Researcher: The target is threonylcarbamoyl-AMP synthase from Pseudomonadota.

Target sequence: MTSTFRLHRAVRLIRQGGVVALPTEAVWGLSCDPLNPRAVARLLAIKQRPVHKGLILVAADIAQLAPFARIEDPVCAVARATWPGPHTWLLPAREALPDWLSGGRDRVACRVTSHPLLAALCRTVGSALVSTSANRTGLPPARSALQVRRRCPGTDLLLHGRSGGLQRPTPIRDARSGEVLRAG

Starting minibinder: MSEEEIWEEIKTPLQITITRLEALKIRNKEDEKKAKEIQRTIKALLKILRAVRRILREIRRRAQ

Modeller: All structures and outcomes discussed here are computed, not measured.

Researcher: What do I16→H and K43→N do to the binder?

Modeller: The modelled interface deteriorates. I16, on the binder's first helix, rests against the target's P37 and W100, while K43, on the second, only grazes target E95. The variant has no reliable placement. Polar histidine may suit those nonpolar rings poorly, though both mutations could contribute.

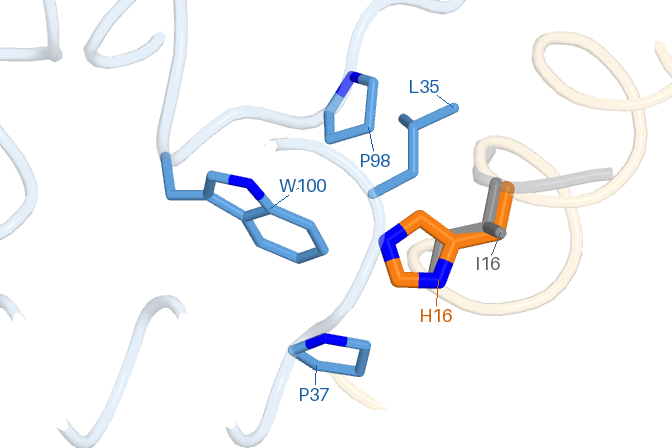
I16→H near target L35, P37, P98 and W100, with the variant overlaid on the earlier pose, the old side chain gray, the new one orange and target residues blue. In every panel, a dashed line is a polar contact in that particular model; the description keeps to bonds found in a majority of the models.

Researcher: And Q15→L with T19→D?

Modeller: Predicted affinity decreases, and the binder's position becomes uncertain. Its Q15 lies against target A96 and P98 and hydrogen-bonds to the L97 backbone, which a leucine side chain cannot do. Its T19 nestles among target L35, P67 and F68, where burying aspartate's charge would probably be costly.

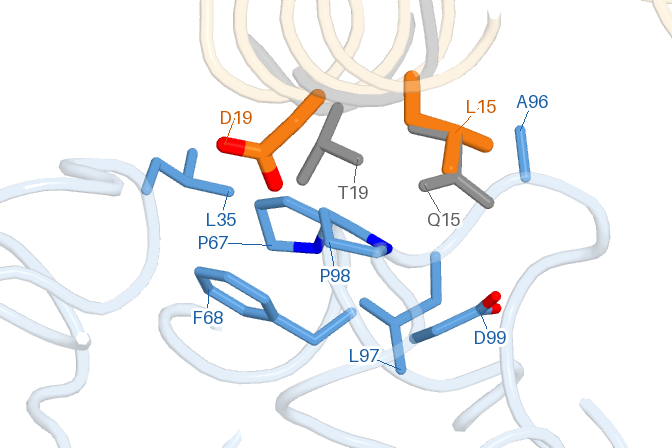
T19→D and Q15→L overlaid on the earlier pose, with target L35, P67, F68 and A96 to D99.

Researcher: What about I16→W and I18→F?

Modeller: That is a poorer predicted binder, with no dependable pose. Both mutations stay hydrophobic, but the rings may be too bulky where the isoleucines meet the target, I16 at P37 and W100, and I18 at A96.

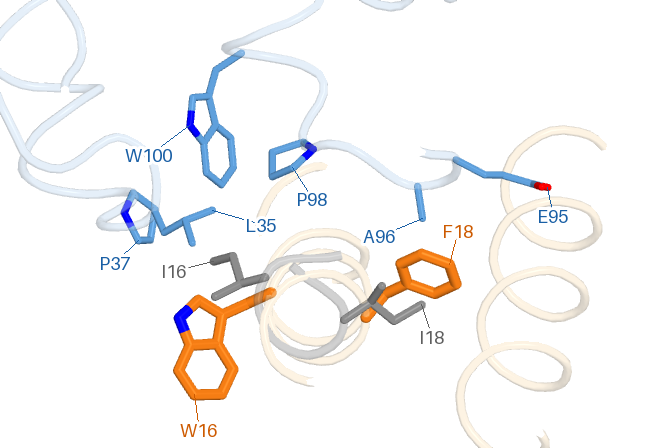
I16→W and I18→F with target L35, P37, E95, A96, P98 and W100.

Researcher: How do I16→R and A23→F fare?

Modeller: The modelled interface deteriorates, and the placement is unresolved. Arginine brings length and charge to the nonpolar site at target P37 and W100. Phenylalanine replaces a lone methyl group against target P67, so crowding is another possibility.

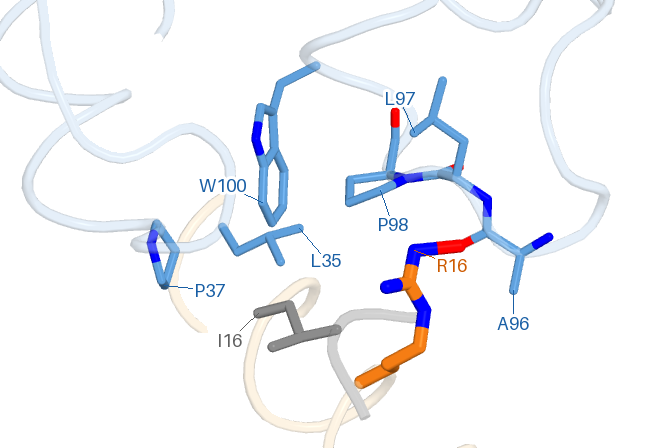
I16→R with target L35, P37, A96, L97, P98 and W100.

Researcher: Suppose the binder takes T12→A and E22→S.

Modeller: Predicted affinity increases, making this the running best. A12 keeps threonine's contact with target W100. S22 gives up a salt bridge to target R94 and only brushes P67, which glutamate leaned on. These contacts don't explain the gain, although alanine generally favors a helix more than threonine does.

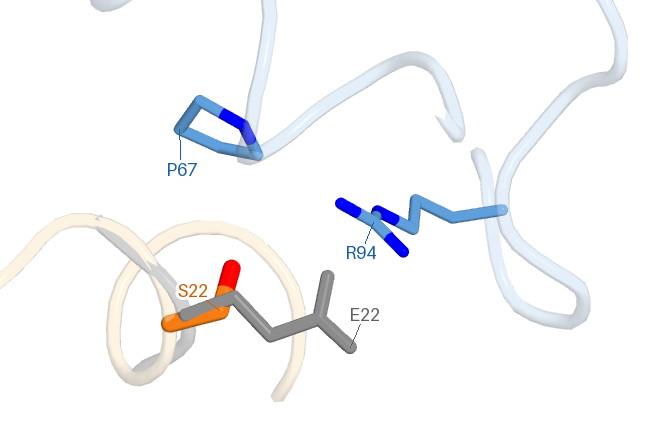
E22→S with target P67 and R94.

Researcher: From there, A12→M and R20→H?

Modeller: This variant is a poorer predicted binder and has no convincing pose. Binder R20 forms a salt bridge with target D33, lies along L35 and hydrogen-bonds to its backbone. Shorter, mostly neutral histidine is unlikely to reproduce that, but methionine might equally crowd target W100.

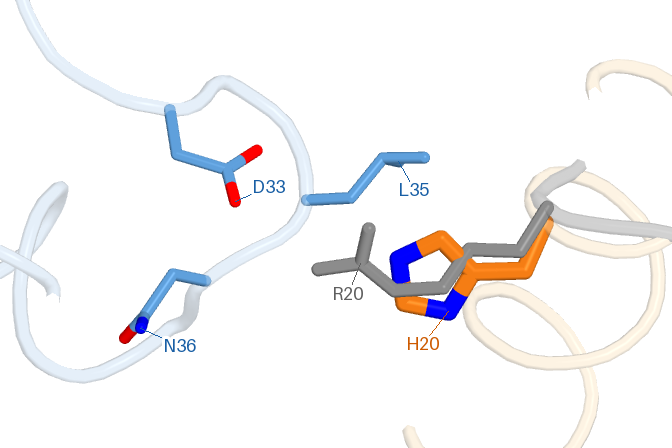
R20→H with target D33, L35 and N36.

Researcher: What happens with S2→T and I26→V?

Modeller: Predicted affinity is essentially unchanged, so neither is kept. Both are conservative swaps, in the binder's opening loop and first helix respectively, and neither position holds a lasting target contact before or after.

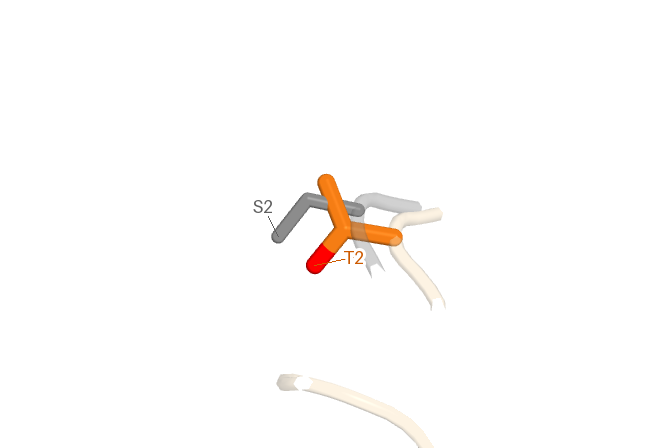
S2→T, with no target residue near enough to draw.

Researcher: And E8→R with R20→N?

Modeller: The modelled interface holds about level, and the running best stays. Binder E8 sits near the like charge of target D99, whereas R8 reaches target V51. N20 loses arginine's salt bridge and hydrogen bond and hardly meets target L35. A gain may offset a loss, or R20 may matter less than its contacts suggest.

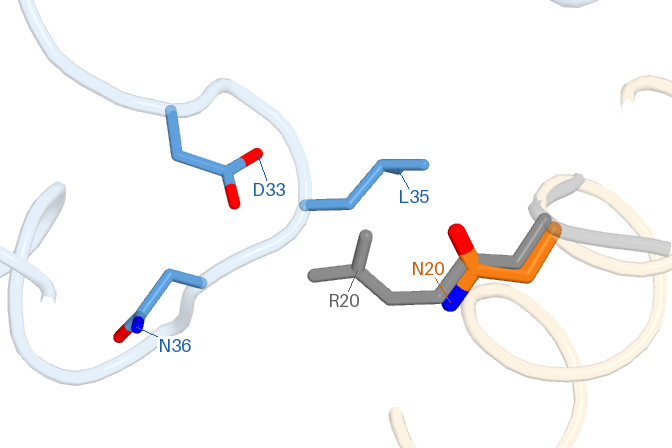
R20→N with target D33, L35 and N36.

Researcher: What about I16→V with K43→N?

Modeller: Predicted affinity stays much the same, and the variant is set aside. V16 keeps target W100 and trades P37 for L35. N43 skims target A96 instead of E95, and binder I18 loses its A96 contact. Since N43 is tolerated here, histidine is the likelier culprit in the first variant. Position 16 seems to suit a compact, branched hydrophobe.

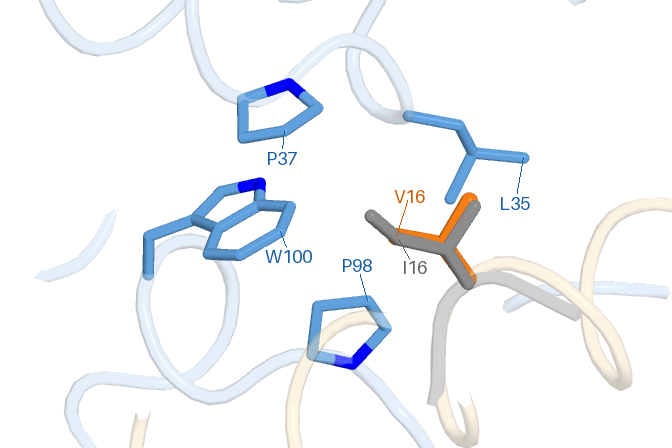
I16→V with target L35, P37, P98 and W100.

Researcher: How about L24→E and K43→E?

Modeller: The modelled interface improves greatly, and this becomes the running best. Position 24 has no persistent target contact either way, and E43 loses lysine's faint touch on target E95. Elsewhere, binder S22 settles against target P67 and I26 against A66 and P67, while A12 leaves W100. The mutations may act indirectly by shifting how the helices sit, but their effects can't be separated.

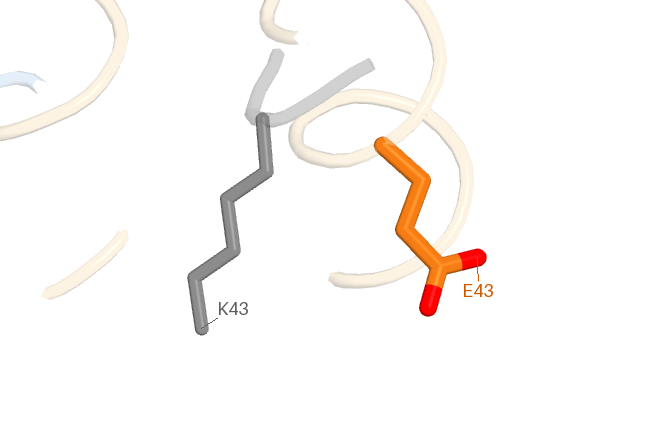
K43→E, with the old binder overlaid on the new pose and no target residue near enough to draw.

Researcher: On that design, S22→Y and I26→A?

Modeller: Predicted affinity barely moves, so the running best stands. Y22 keeps target P67 and also reaches R94, while little A26 loses isoleucine's hold on A66 and P67. Binder A12 regains target W100. The added and lost packing may roughly cancel.

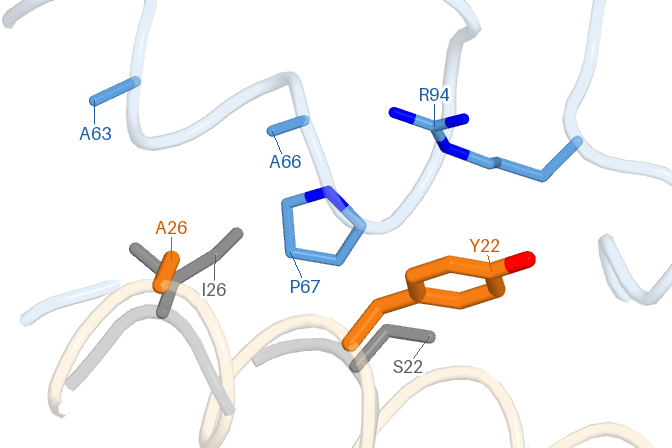
S22→Y and I26→A with target A63, A66, P67 and R94.

Researcher: What do S22→E and K34→L give?

Modeller: A comparable predicted binder, which isn't carried forward. E22 keeps target P67 and lies against R94 without restoring the original salt bridge. Position 34, on the binder's second helix, has no stable target contact as either residue. Binder R20 loses its salt bridge to target D33, again suggesting that pairing is dispensable.

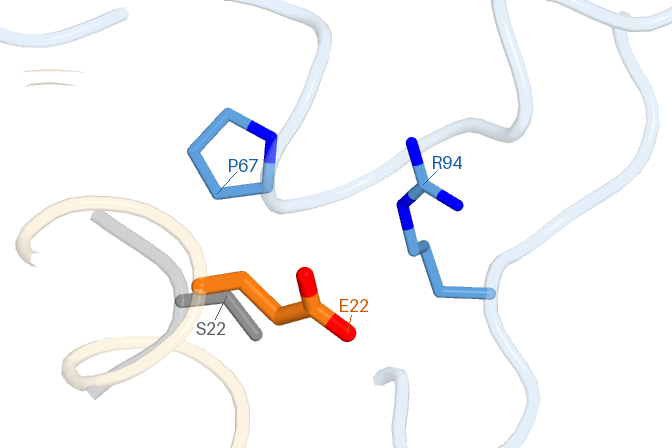
S22→E with target P67 and R94.

Researcher: And Q15→M with I18→F?

Modeller: Predicted affinity decreases sharply, and no trustworthy pose emerges. In the running best, binder Q15 lies against target A96 and P98 and hydrogen-bonds to both D99 and the L97 backbone. Methionine has similar length but lacks the amide for those bonds. Phenylalanine may also overfill the space at target A96. Both mutations resemble earlier setbacks, but neither appears alone.

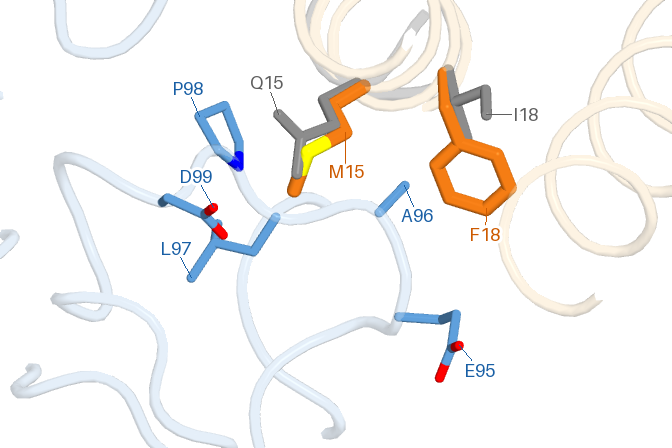
Q15→M and I18→F with target E95, A96, L97, P98 and D99.

Researcher: What about S22→E with E30→K?

Modeller: The modelled interface is about as good as before, and the running best remains. E22 rests on target P67 as serine does, and the charge reversal in the binder's connecting loop involves no sustained target contact. Position 22 appears permissive, so serine alone may not account for the gain that came with T12→A.

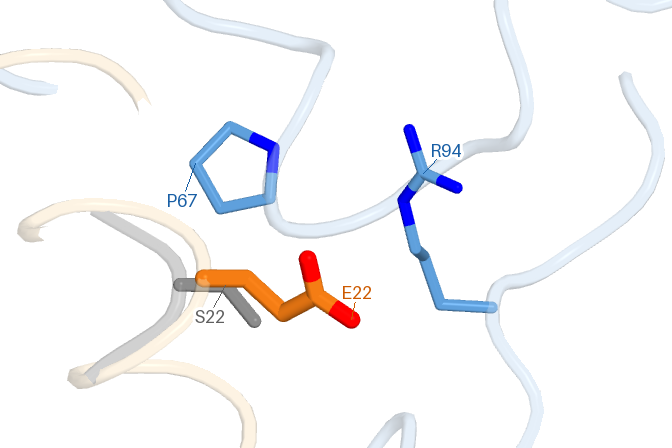
S22→E beside target P67 and R94.

Researcher: How do R20→W and L49→K turn out?

Modeller: The variant is a much poorer predicted binder. W20 still lies on target L35 but loses the backbone hydrogen bond and the D33 salt bridge. On the second helix, L49 covers target A96, whereas K49 merely skirts E95. Binder I26 also loses target A66, and binder R53 its hydrogen bond to the E95 backbone. Binder Q15 gains contact with target L97 and a bond to the D99 backbone, evidently too little to compensate. Because R20's polar contacts are lost harmlessly in the N20 variant, tryptophan's bulk or the missing leucine may matter more, although R8 could be compensating in that comparison.

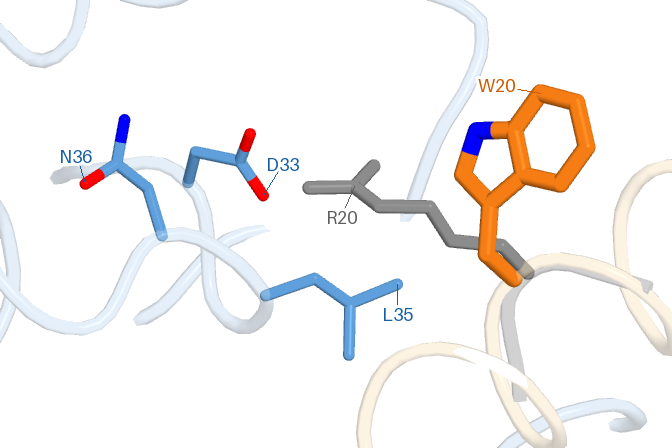
R20→W with target D33, L35 and N36.

Researcher: Which design is best overall?

Modeller: The one carrying T12→A, E22→S, L24→E and K43→E. It is a far better predicted binder than the start, and its interface is confidently modelled.

Final design: MSEEEIWEEIKAPLQITITRLSAEKIRNKEDEKKAKEIQRTIEALLKILRAVRRILREIRRRAQ

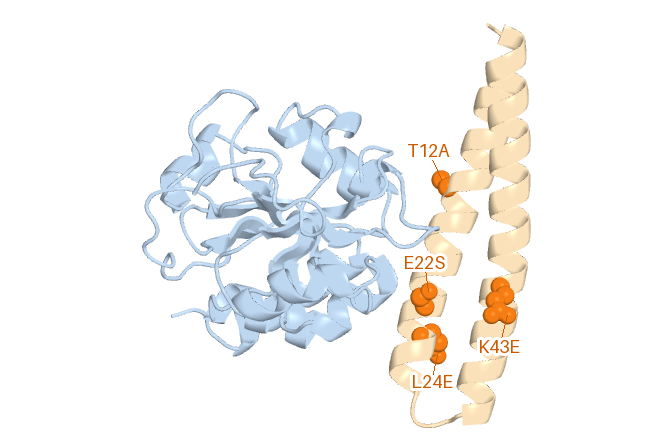
The whole final complex, with the target pale blue, the binder pale orange and side chains that differ from the start as orange spheres.

Researcher: What does this target want from a binder?

Modeller: The predictions favor modest side chains fitted to its proline-rich, largely nonpolar patch. On the binder's first helix, that means isoleucine or valine at 16 against target W100, uncharged T19 among target L35, P67 and F68, and small A23 at P67, with I26 alongside. Binder I18 and L49 supply aliphatic cover for target A96.

Polar contacts border that patch. Binder Q15 offers its amide to the target's L97 backbone and D99, K11 pairs with D99, and R50 and R53 engage target E95. Binder R20 pairs with target D33 but seems less essential, and position 22 accepts serine, glutamate or tyrosine. The glutamates at 24 and 43 are favored together, despite making no steady target contact.

The predictions argue against bulk or charge at binder position 16, aromatic rings at 18, 20 and 23, methionine at 12, charge at 19 or 49, and a hydrophobe at 15. Because the mutations all come in pairs, each individual preference remains an inference.